# Side-chain changes in a minibinder against a phage integrase SAM-like domain protein

The target is a phage integrase N-terminal SAM-like domain-containing protein from Actinomycetes, and the sequence used may represent one domain of it. The binding site combines helical surfaces, rich in basic side chains, with neighbouring loops.

Target sequence: METILLAPSASLPVEDRLHLAIAAYLARYKDLSRKHAATDLRAFVSWCQERGLQPLQAQRPHIELYVRWMQEQARYKPSTVSRRLSVVIGFFRTCVIDGVLEHSPADYVRRPHVPPESPTLA

Starting minibinder, 72 residues: MKKKFESEKDILAFLSELYENGYGPEYDKLIARAVREAPQEAIDRLIERGKGYFDPLMYEDFLKALEEARKQ

The two are predicted to dock like this:
Amino acid sequence: METILLAPSASLPVEDRLHLAIAAYLARYKDLSRKHAATDLRAFVSWCQERGLQPLQAQRPHIELYVRWMQEQARYKPSTVSRRLSVVIGFFRTCVIDGVLEHSPADYVRRPHVPPESPTLA
Amino acid sequence: MKKKFESEKDILAFLSELYENGYGPEYDKLIARAVREAPQEAIDRLIERGKGYFDPLMYEDFLKALEEARKQ
């Protein structure tokens, strides 16, 4: 039997690094908030997987494409787009704080405007 | 006859399903069905419990979706 002892966390398989980063981010939440954050982050991870993109290797254009996809393909309500983008931003910020990534790819992503609810229709 | 949303568990399950659908097209279907089929008392409970379930912007969208469904 051969056991390869590699450098610490930076040499972990990509799936293990991702799962650890997700767990670290979700640890900041409790109860319902954790369930919601997990759901929101899973949506991003699934979007990446469908495109052969590793979430920890996402770049700013990929995150902007995710926002566009949420708006135009999934047709999420503006509040859901805003919420799920915020979770992605927080996830990558946690990755930087924890040393998983050197820089966040979500820095400088322009937040979509959440239009005022159609007040002229009310 | 069986009444929708009689238990807290049913109300929470519905709110969870709305959240998981990401407020997409299935969301609008779920809302429309609830408005059409559930008694007003059940809708009132959804509104009250939704306030603690959704964040404020999502809650506003939830209320607007209910209002829009009532107009149909």
């Amino acid at each position: 039997m051969e056991t390869i002892l590699l450098a610490p966390s930076a040499s972990l398989p990509v799936e293990d690094r991702l799962h650890l980063a997700i767990a670290a981010y979700l640890a900041r939440y409790k109860d319902l908030s954790r369930k919601h954050a997990a759901t929101d982050l899973r949506a991003f991870v699934s979007w990446c997987q469908e495109r052969g993109l590793q979430p920890l290797q996402a770049q700013r254009p990929h995150i902007e494409l995710y926002v566009r996809w949420m708006q135009e393909q999934a047709r999420y309500k503006p509040s859901t787009v805003s919420r799920r983008l915020s979770v992605v931003i927080g996830f990558f910020r946690t990755c930087v704080i924890d040393g998983v990534l050197e820089h966040s790819p979500a820095d400088y992503v322009r937040r979509p405007h959440v239009p005022p609810e159609s007040p002229t229709l009310a | 006859m069986k009444k929708k949303f009689e238990s807290e568990k049913d109300i929470l399950a519905f709110l969870s399903e709305l959240y998981e659908n990401g407020y997409g097209p299935e969301y609008d279907k779920l809302i429309a069905r609830a408005v059409r089929e559930a008694p007003q008392e059940a809708i009132d409970r959804l509104i009250e419990r939704g306030k603690g379930y959704f964040d404020p912007l999502m809650y506003e969208d939830f209320l607007k979706a209910l209002e829009e469904a009532r107009k149909q």

In the starting design, helix 1 places Y19 against target H36, T39 and D40, with hydrogen bonds to target D40 and R83 and a backbone-mediated one to R84. Binder S16 hydrogen-bonds to target K35. Binder Y27 and D28 in helix 2 meet target K77, and binder Y53 in helix 3 covers target L32 and H36. Helix 4 faces target S79, R83 and E117.

All structures and effects on binding described here are computed, not measured. Each candidate is made from, and compared with, the best design so far, called the incumbent. Changes always refer to binder residues.

## Y19T/G22K/K64E/K71Y

Y19T/G22K/K64E/K71Y is expected to reduce affinity sharply, and the starting design stays. The candidate has no reliable placement on the target. Threonine is probably too short to reproduce the bonds from binder Y19 to target D40 and R83, while K64E puts an acid where lysine lay against target E117. No single change can be blamed.

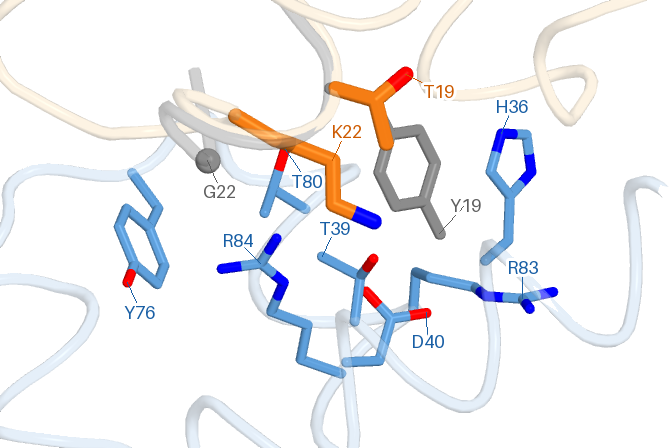
Y19T and G22K laid onto the earlier pose near target H36, D40, Y76, R83 and R84, with old side chains gray, new ones orange and target residues blue. Throughout, dashed lines are the polar contacts of just the one model drawn; the text follows the consensus of the predictions, so the two can differ.

## M58E

With M58E, computed binding goes down, and the change is not kept. The helix 4 methionine rests against target S79 and R83. Glutamate could in principle pair with that arginine, but the complex becomes uncertain, suggesting that in this background the charge does not make up for the lost packing.

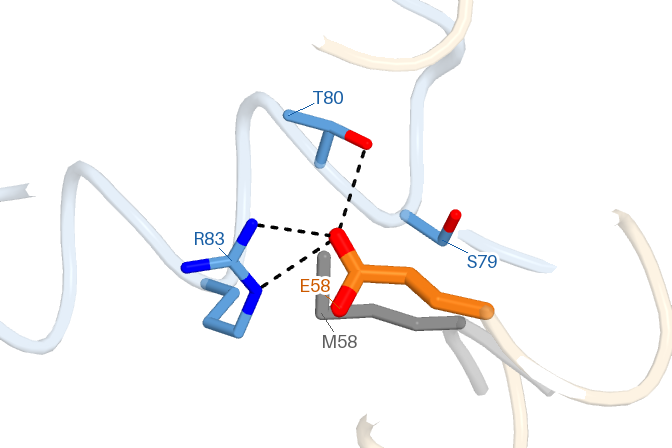
M58E beside target S79, T80 and R83.

## S16D/Y23L/D55P/M58E

The modelled interaction gets stronger with S16D/Y23L/D55P/M58E, which becomes the incumbent. Binder D16 turns the hydrogen bond to target K35 into a salt bridge. In the loop after helix 1, Y23 only grazed target R75 and Y76, whereas leucine lies against target K77, pairs with it backbone to backbone and makes a backbone hydrogen bond with target T80. Binder E58 forms a salt bridge with target R83 and a hydrogen bond with T80, while binder P55 has no lasting contact.

Elsewhere, binder E20 gains a backbone hydrogen bond with target R84 and binder P25 meets target R75, but binder Y27 and D28 release target K77. Since M58E alone is unfavorable, its companions either alter its setting or outweigh its cost.

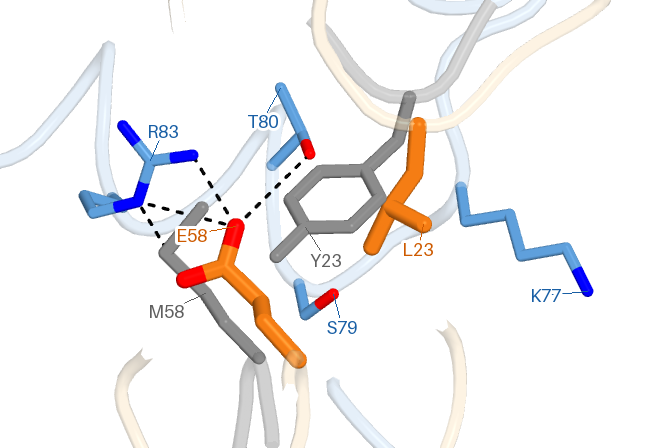
Y23L and M58E with target K77, S79, T80 and R83.

## P25Y

P25Y makes the modelled interaction much weaker and is discarded. The proline sits at the start of helix 2 against target R75, and with tyrosine the binder finds no dependable position. Proline's compact, rigid ring may help to shape the adjoining loop.

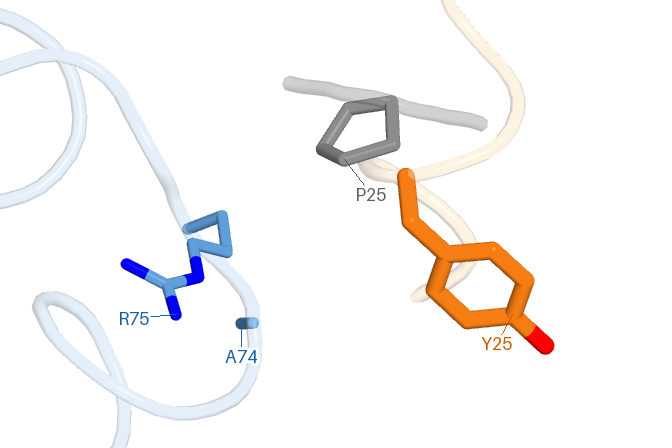
P25Y laid onto the earlier pose beside target A74 and R75.

## Y19L/N21I/L23I/D61N

Computed binding falls steeply for Y19L/N21I/L23I/D61N, leaving the incumbent in place. Leucine lacks the hydroxyl that binder Y19 offers target D40 and R83, and a β-branched isoleucine at binder position 23 might distort the backbone pairing with target K77. Both are inferences, as the new complex is poorly defined.

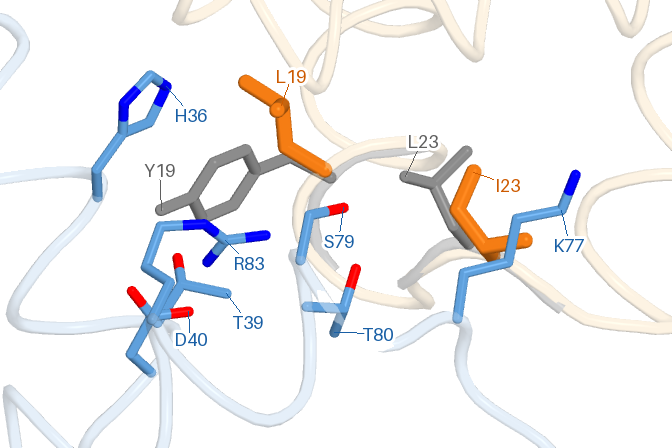
Y19L and L23I superposed on the earlier pose, with target H36, D40, K77, T80 and R83.

## E58D

E58D leaves predicted affinity essentially unchanged, so glutamate is retained. The shorter aspartate keeps the salt bridge to target R83 but gives up the packing there and the hydrogen bond to target T80. Hydrogen bonds from binder Y53 to target H36 and binder K64 to target S118 also disappear. Charge appears to matter more here than reach.

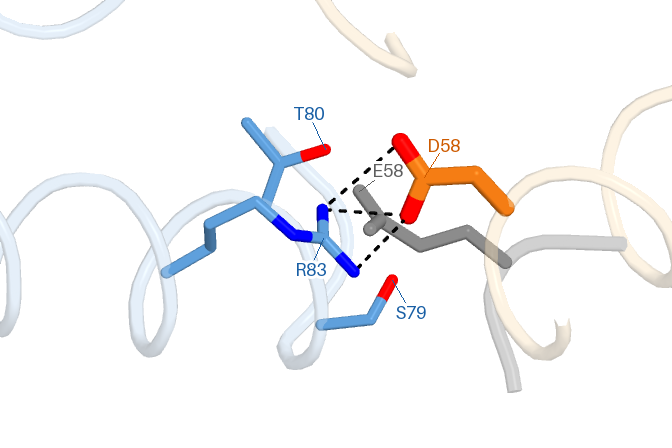
E58D next to target S79, T80 and R83.

## G24Y

A large loss of affinity is expected from G24Y, which is rejected. This loop glycine only brushes target R75, yet replacing it leaves the binding mode unresolved. The turn between binder L23 and P25 may need glycine's backbone freedom, or may lack room for a ring.

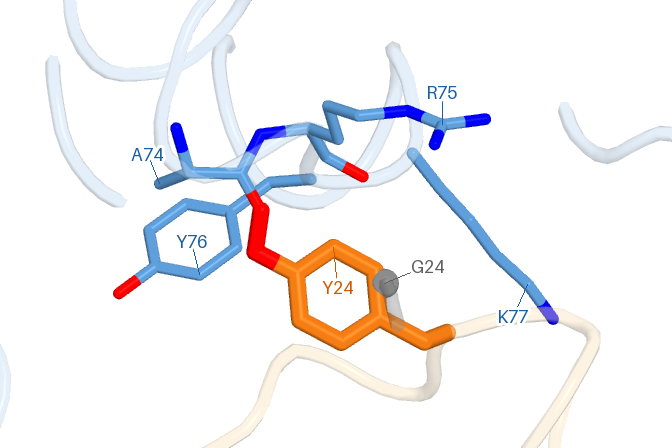
G24Y alongside target A74, R75, Y76 and K77.

## G22S/Y53F/L57Y/D61F

G22S/Y53F/L57Y/D61F greatly weakens the modelled interaction, and the incumbent stands. Y53F removes the hydroxyl from a residue that hydrogen-bonds to target H36, and G22S adds a side chain near target Y76, T80 and R84. Helix 4 also gains bulk. Without a trustworthy complex, these effects cannot be separated.

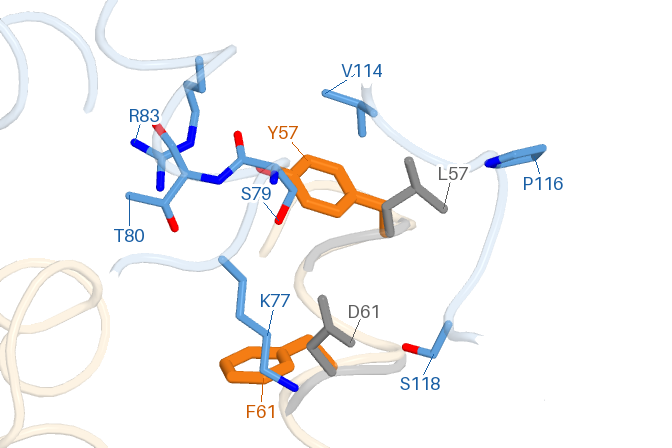
L57Y and D61F laid onto the earlier pose among target K77, S79, R83, V114, P116 and S118.

## L57Y

On its own, L57Y is expected to enhance affinity, and it is carried forward. The contacts do not explain the gain: the helix 4 leucine touched target E117, the tyrosine has no persistent partner, and binder K64 loses its hydrogen bond to target S118. The result does show that L57Y alone cannot account for the previous candidate's decline.

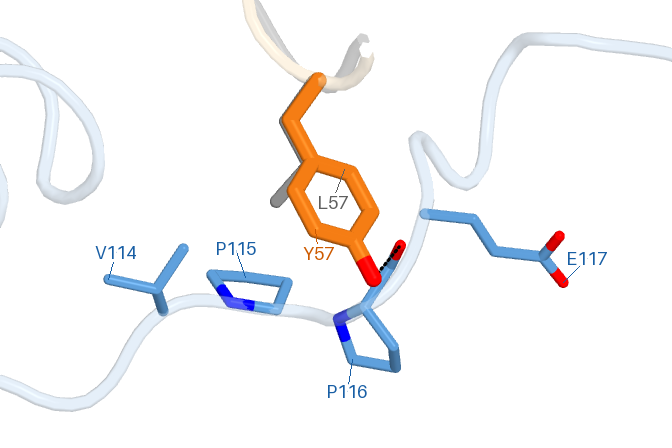
L57Y near target V114, P115, P116 and E117.

## L23N/P25Q/D61Y/K64H

With L23N/P25Q/D61Y/K64H, computed binding drops far below the incumbent's, and the set is not adopted. No clear docking emerges. Binder L23 and P25 held target K77, T80 and R75, whereas binder D61 and K64 made little or no contact, so the changes at 23 and 25 are the likelier cause.

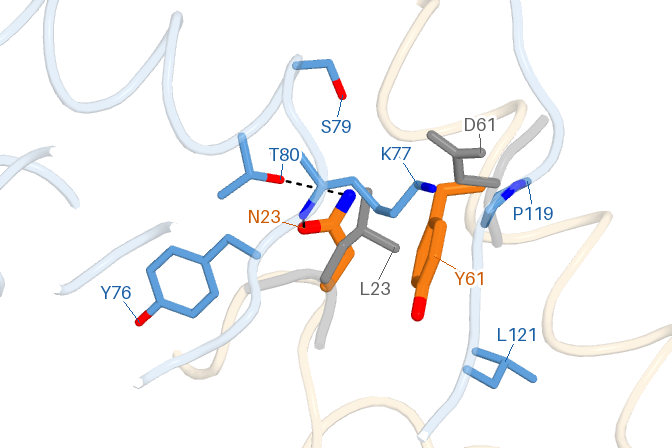
L23N and D61Y with target Y76, K77, S79, T80, P119 and L121.

## D16W/Y19E/G22Y/E58Y

D16W/Y19E/G22Y/E58Y is expected to reduce affinity severely and is set aside. It removes the acids paired with target K35 and R83, and replaces binder Y19 with a carboxylate that would lie near target D40. Any of these, or the bulk added at binder position 22, could explain why the candidate fails to settle on the site.

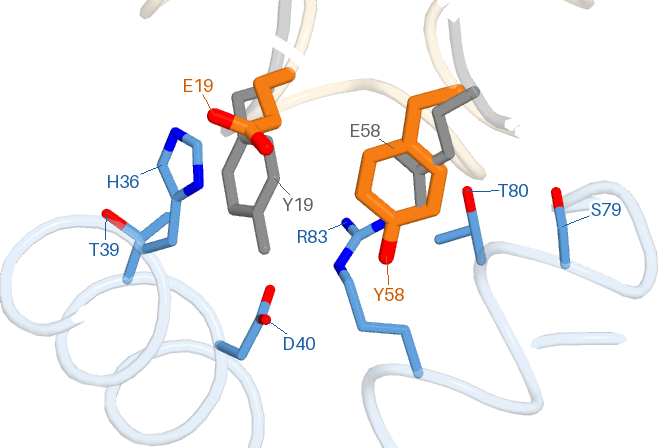
Y19E and E58Y overlaid on the earlier pose, with target H36, T39, D40, T80 and R83.

## N21E/L23Y/P25E/Y57E

The modelled interaction becomes far weaker with N21E/L23Y/P25E/Y57E, so nothing is kept. The candidate replaces the leucine and proline that lay against target K77 and R75, and its orientation is uncertain. Adding acids near this basic loop does not appear to compensate.

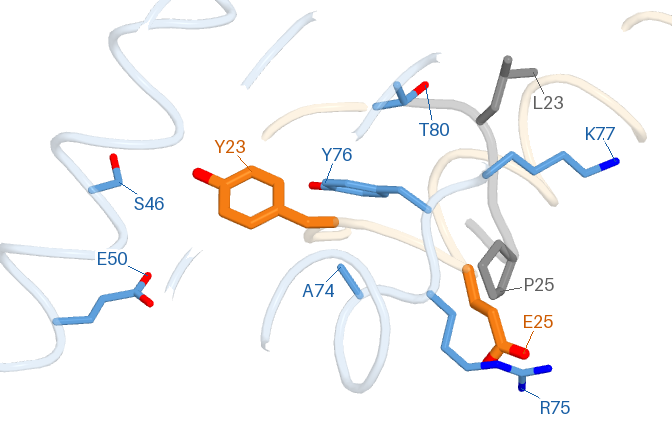
L23Y and P25E laid onto the earlier pose near target R75, Y76, K77 and T80.

## P25E/G52K/P55D/Y57E

For P25E/G52K/P55D/Y57E, computed binding goes down markedly, and the incumbent remains. The proline contacting target R75 is again removed, and G52K adds a long charged chain near target L32. Binder P55 and Y57 had no stable contacts to lose. The complex is too ill-defined to apportion the effect.

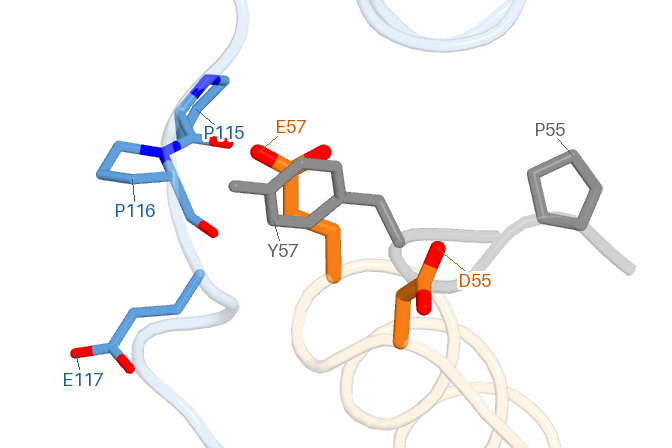
Y57E and P55D superposed on the earlier pose beside target P115, P116 and E117.

## Y57E

Y57E alone causes a steep fall in computed binding and is rejected. Lost contacts offer no explanation, since the tyrosine had no steady ones and the candidate cannot be placed reliably. Repulsion from nearby target E117 is plausible, and would fit the tolerance of uncharged leucine and tyrosine here. This change may also have burdened the two preceding candidates.

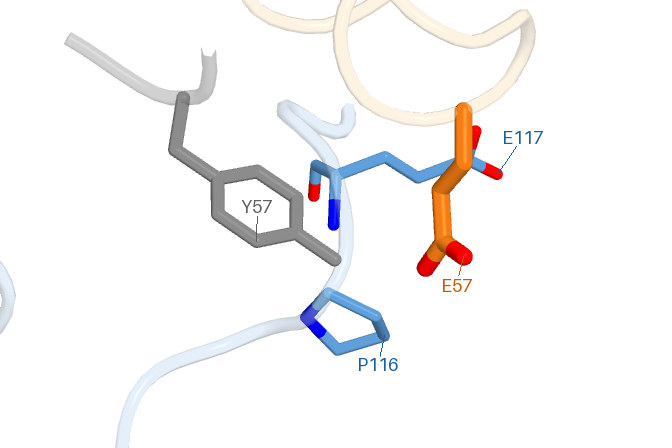
Y57E laid onto the earlier pose next to target P116 and E117.

## Y19R

Y19R is expected to reduce affinity greatly, and tyrosine stays. Arginine still touches target H36, bonds to its backbone, forms a salt bridge with target D40 and preserves the backbone link to target R84. Binder Y53 even gains a backbone hydrogen bond with target H36. However, the ring's packing against target T39, D40 and R83 is gone, and a positive charge now sits close to that arginine. A neutral aromatic side chain seems better suited to a patch bearing both charges.

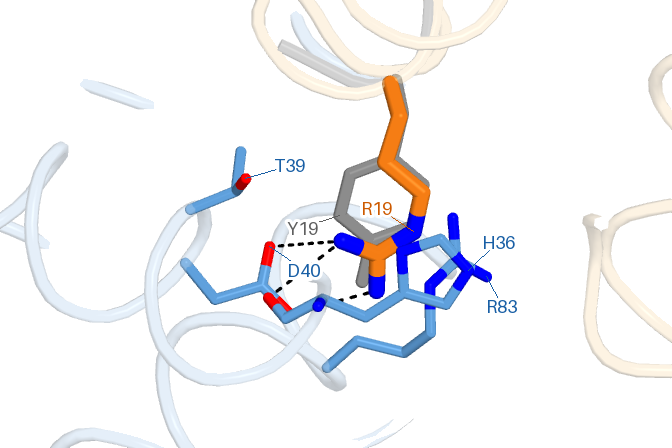
Y19R among target H36, T39, D40 and R83.

## D61Y

Computed binding goes up with D61Y, which joins the incumbent. The helix 4 aspartate scarcely reached target S79, whereas tyrosine lies against target K77, E117, S118 and P119. The ring probably helps by filling space between two target loops. Its earlier appearance alongside L23N/P25Q/K64H shows how a useful change can be hidden in an unfavorable set.

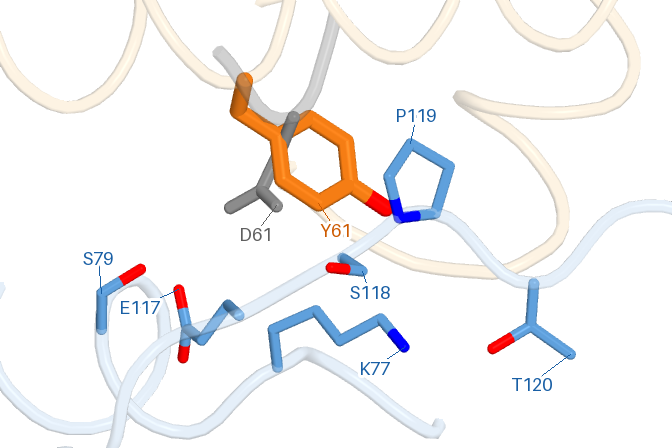
D61Y with target K77, S79, E117, S118, P119 and T120.

## N21L/Y53S/E58Y/K64Y

N21L/Y53S/E58Y/K64Y leaves the modelled interaction much weaker and is dropped. Serine is unlikely to cover target L32 and H36 as binder Y53 does, and E58Y removes the charge paired with target R83. Binder K64, which in the incumbent bonds to the backbone of target E117 and touches P119, is also replaced. No credible complex is available to distinguish these losses.

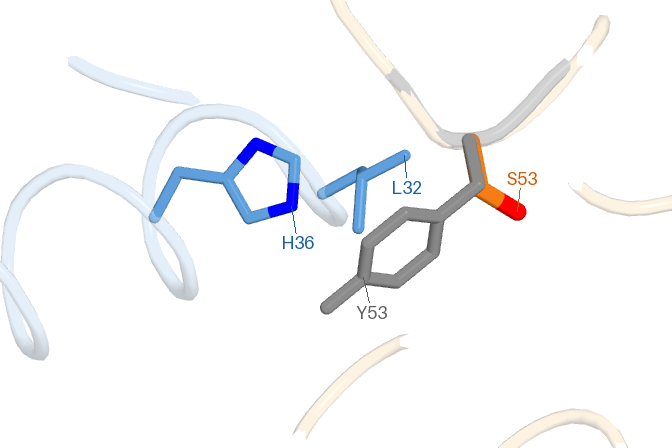
Y53S overlaid on the earlier pose beside target L32 and H36.

## E20R/Y57F/K64L/A69D

Much lower affinity is predicted for E20R/Y57F/K64L/A69D, so the incumbent holds. In that design, binder Y57 contacts target S79 and hydrogen-bonds to target E117, a bond that a phenylalanine side chain cannot make. E20R brings positive charge near target R84, and K64L removes the amine near the target E117 backbone. The candidate's placement is doubtful, and each explanation remains tentative.

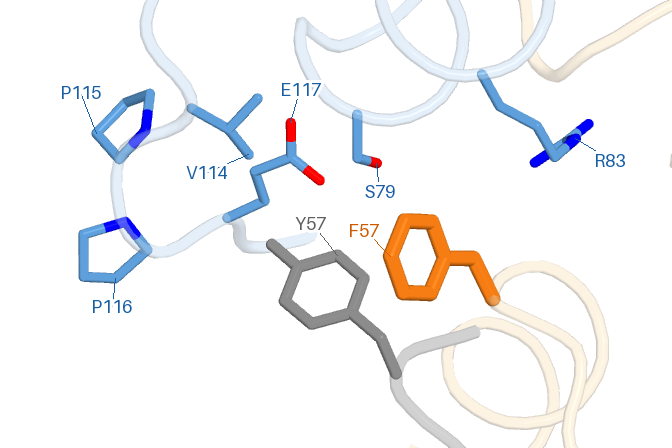
Y57F laid onto the earlier pose near target S79, R83, P116 and E117.

## Y19H/L23S/P25D/Y61E

Y19H/L23S/P25D/Y61E sends computed binding sharply down and is not retained. Smaller or more polar side chains replace those lying against target H36, K77, R75 and P119, and Y61E would put an acid near target E117. The combined loss of packing plausibly explains the absence of a well-defined complex.

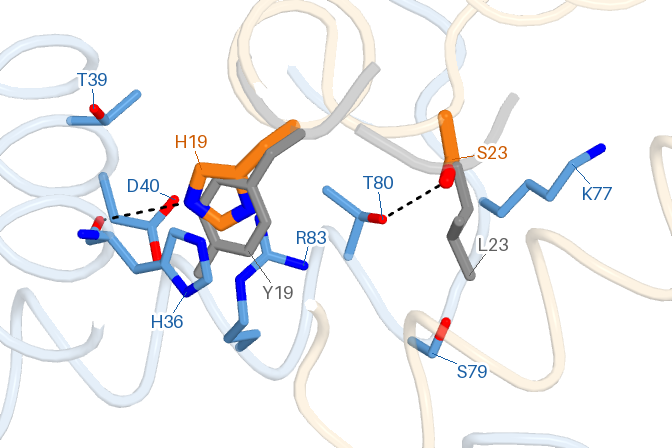
Y19H and L23S with target H36, T39, D40, K77, T80 and R83.

## Final design: S16D/Y23L/D55P/L57Y/M58E/D61Y

The best design is the incumbent established by D61Y. Its interface is predicted with confidence, and its modelled interaction is far stronger than that of the starting design.

Final sequence: MKKKFESEKDILAFLDELYENGLGPEYDKLIARAVREAPQEAIDRLIERGKGYFPPYEYEYFLKALEEARKQ

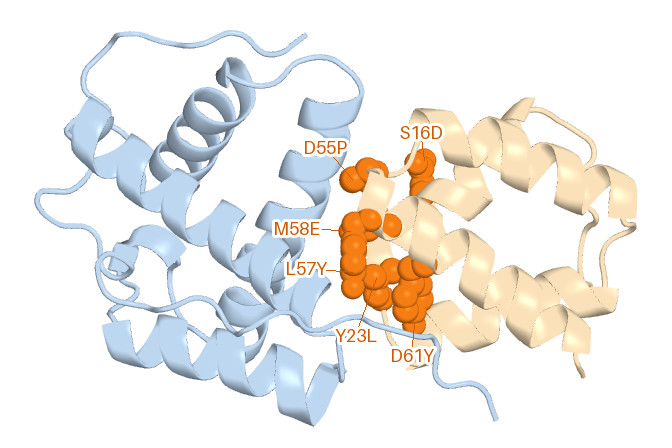
The final complex, with the target pale blue, the binder pale orange and side chains that differ from the start as orange spheres.

## What the target wants from a binder

The predictions favor tyrosine at binder position 19, where it lies against target H36 and T39 and hydrogen-bonds to the oppositely charged D40 and R83. Around it, they favor acids at binder positions 16 and 58 facing target K35 and R83, although these are supported only as part of a set. Within that set, glutamate and aspartate serve about equally at 58. Binder Y53 covers target L32 and H36, and binder E20 contacts target T39 and R84.

Along target R75 to K77, the preferred binder segment is L23, G24 and P25, which combines backbone pairing with compact packing. Toward target E117 to L121, tyrosines at binder positions 57 and 61 each raise computed binding, and binder D28, K64, A65 and E68 add further contacts.

The predictions argue most directly against arginine at binder position 19, tyrosine at 24 or 25, and glutamate at 57. On this surface of mixed charge, they suggest that a charged side chain must suit the neighbours of its partner as well as the partner itself.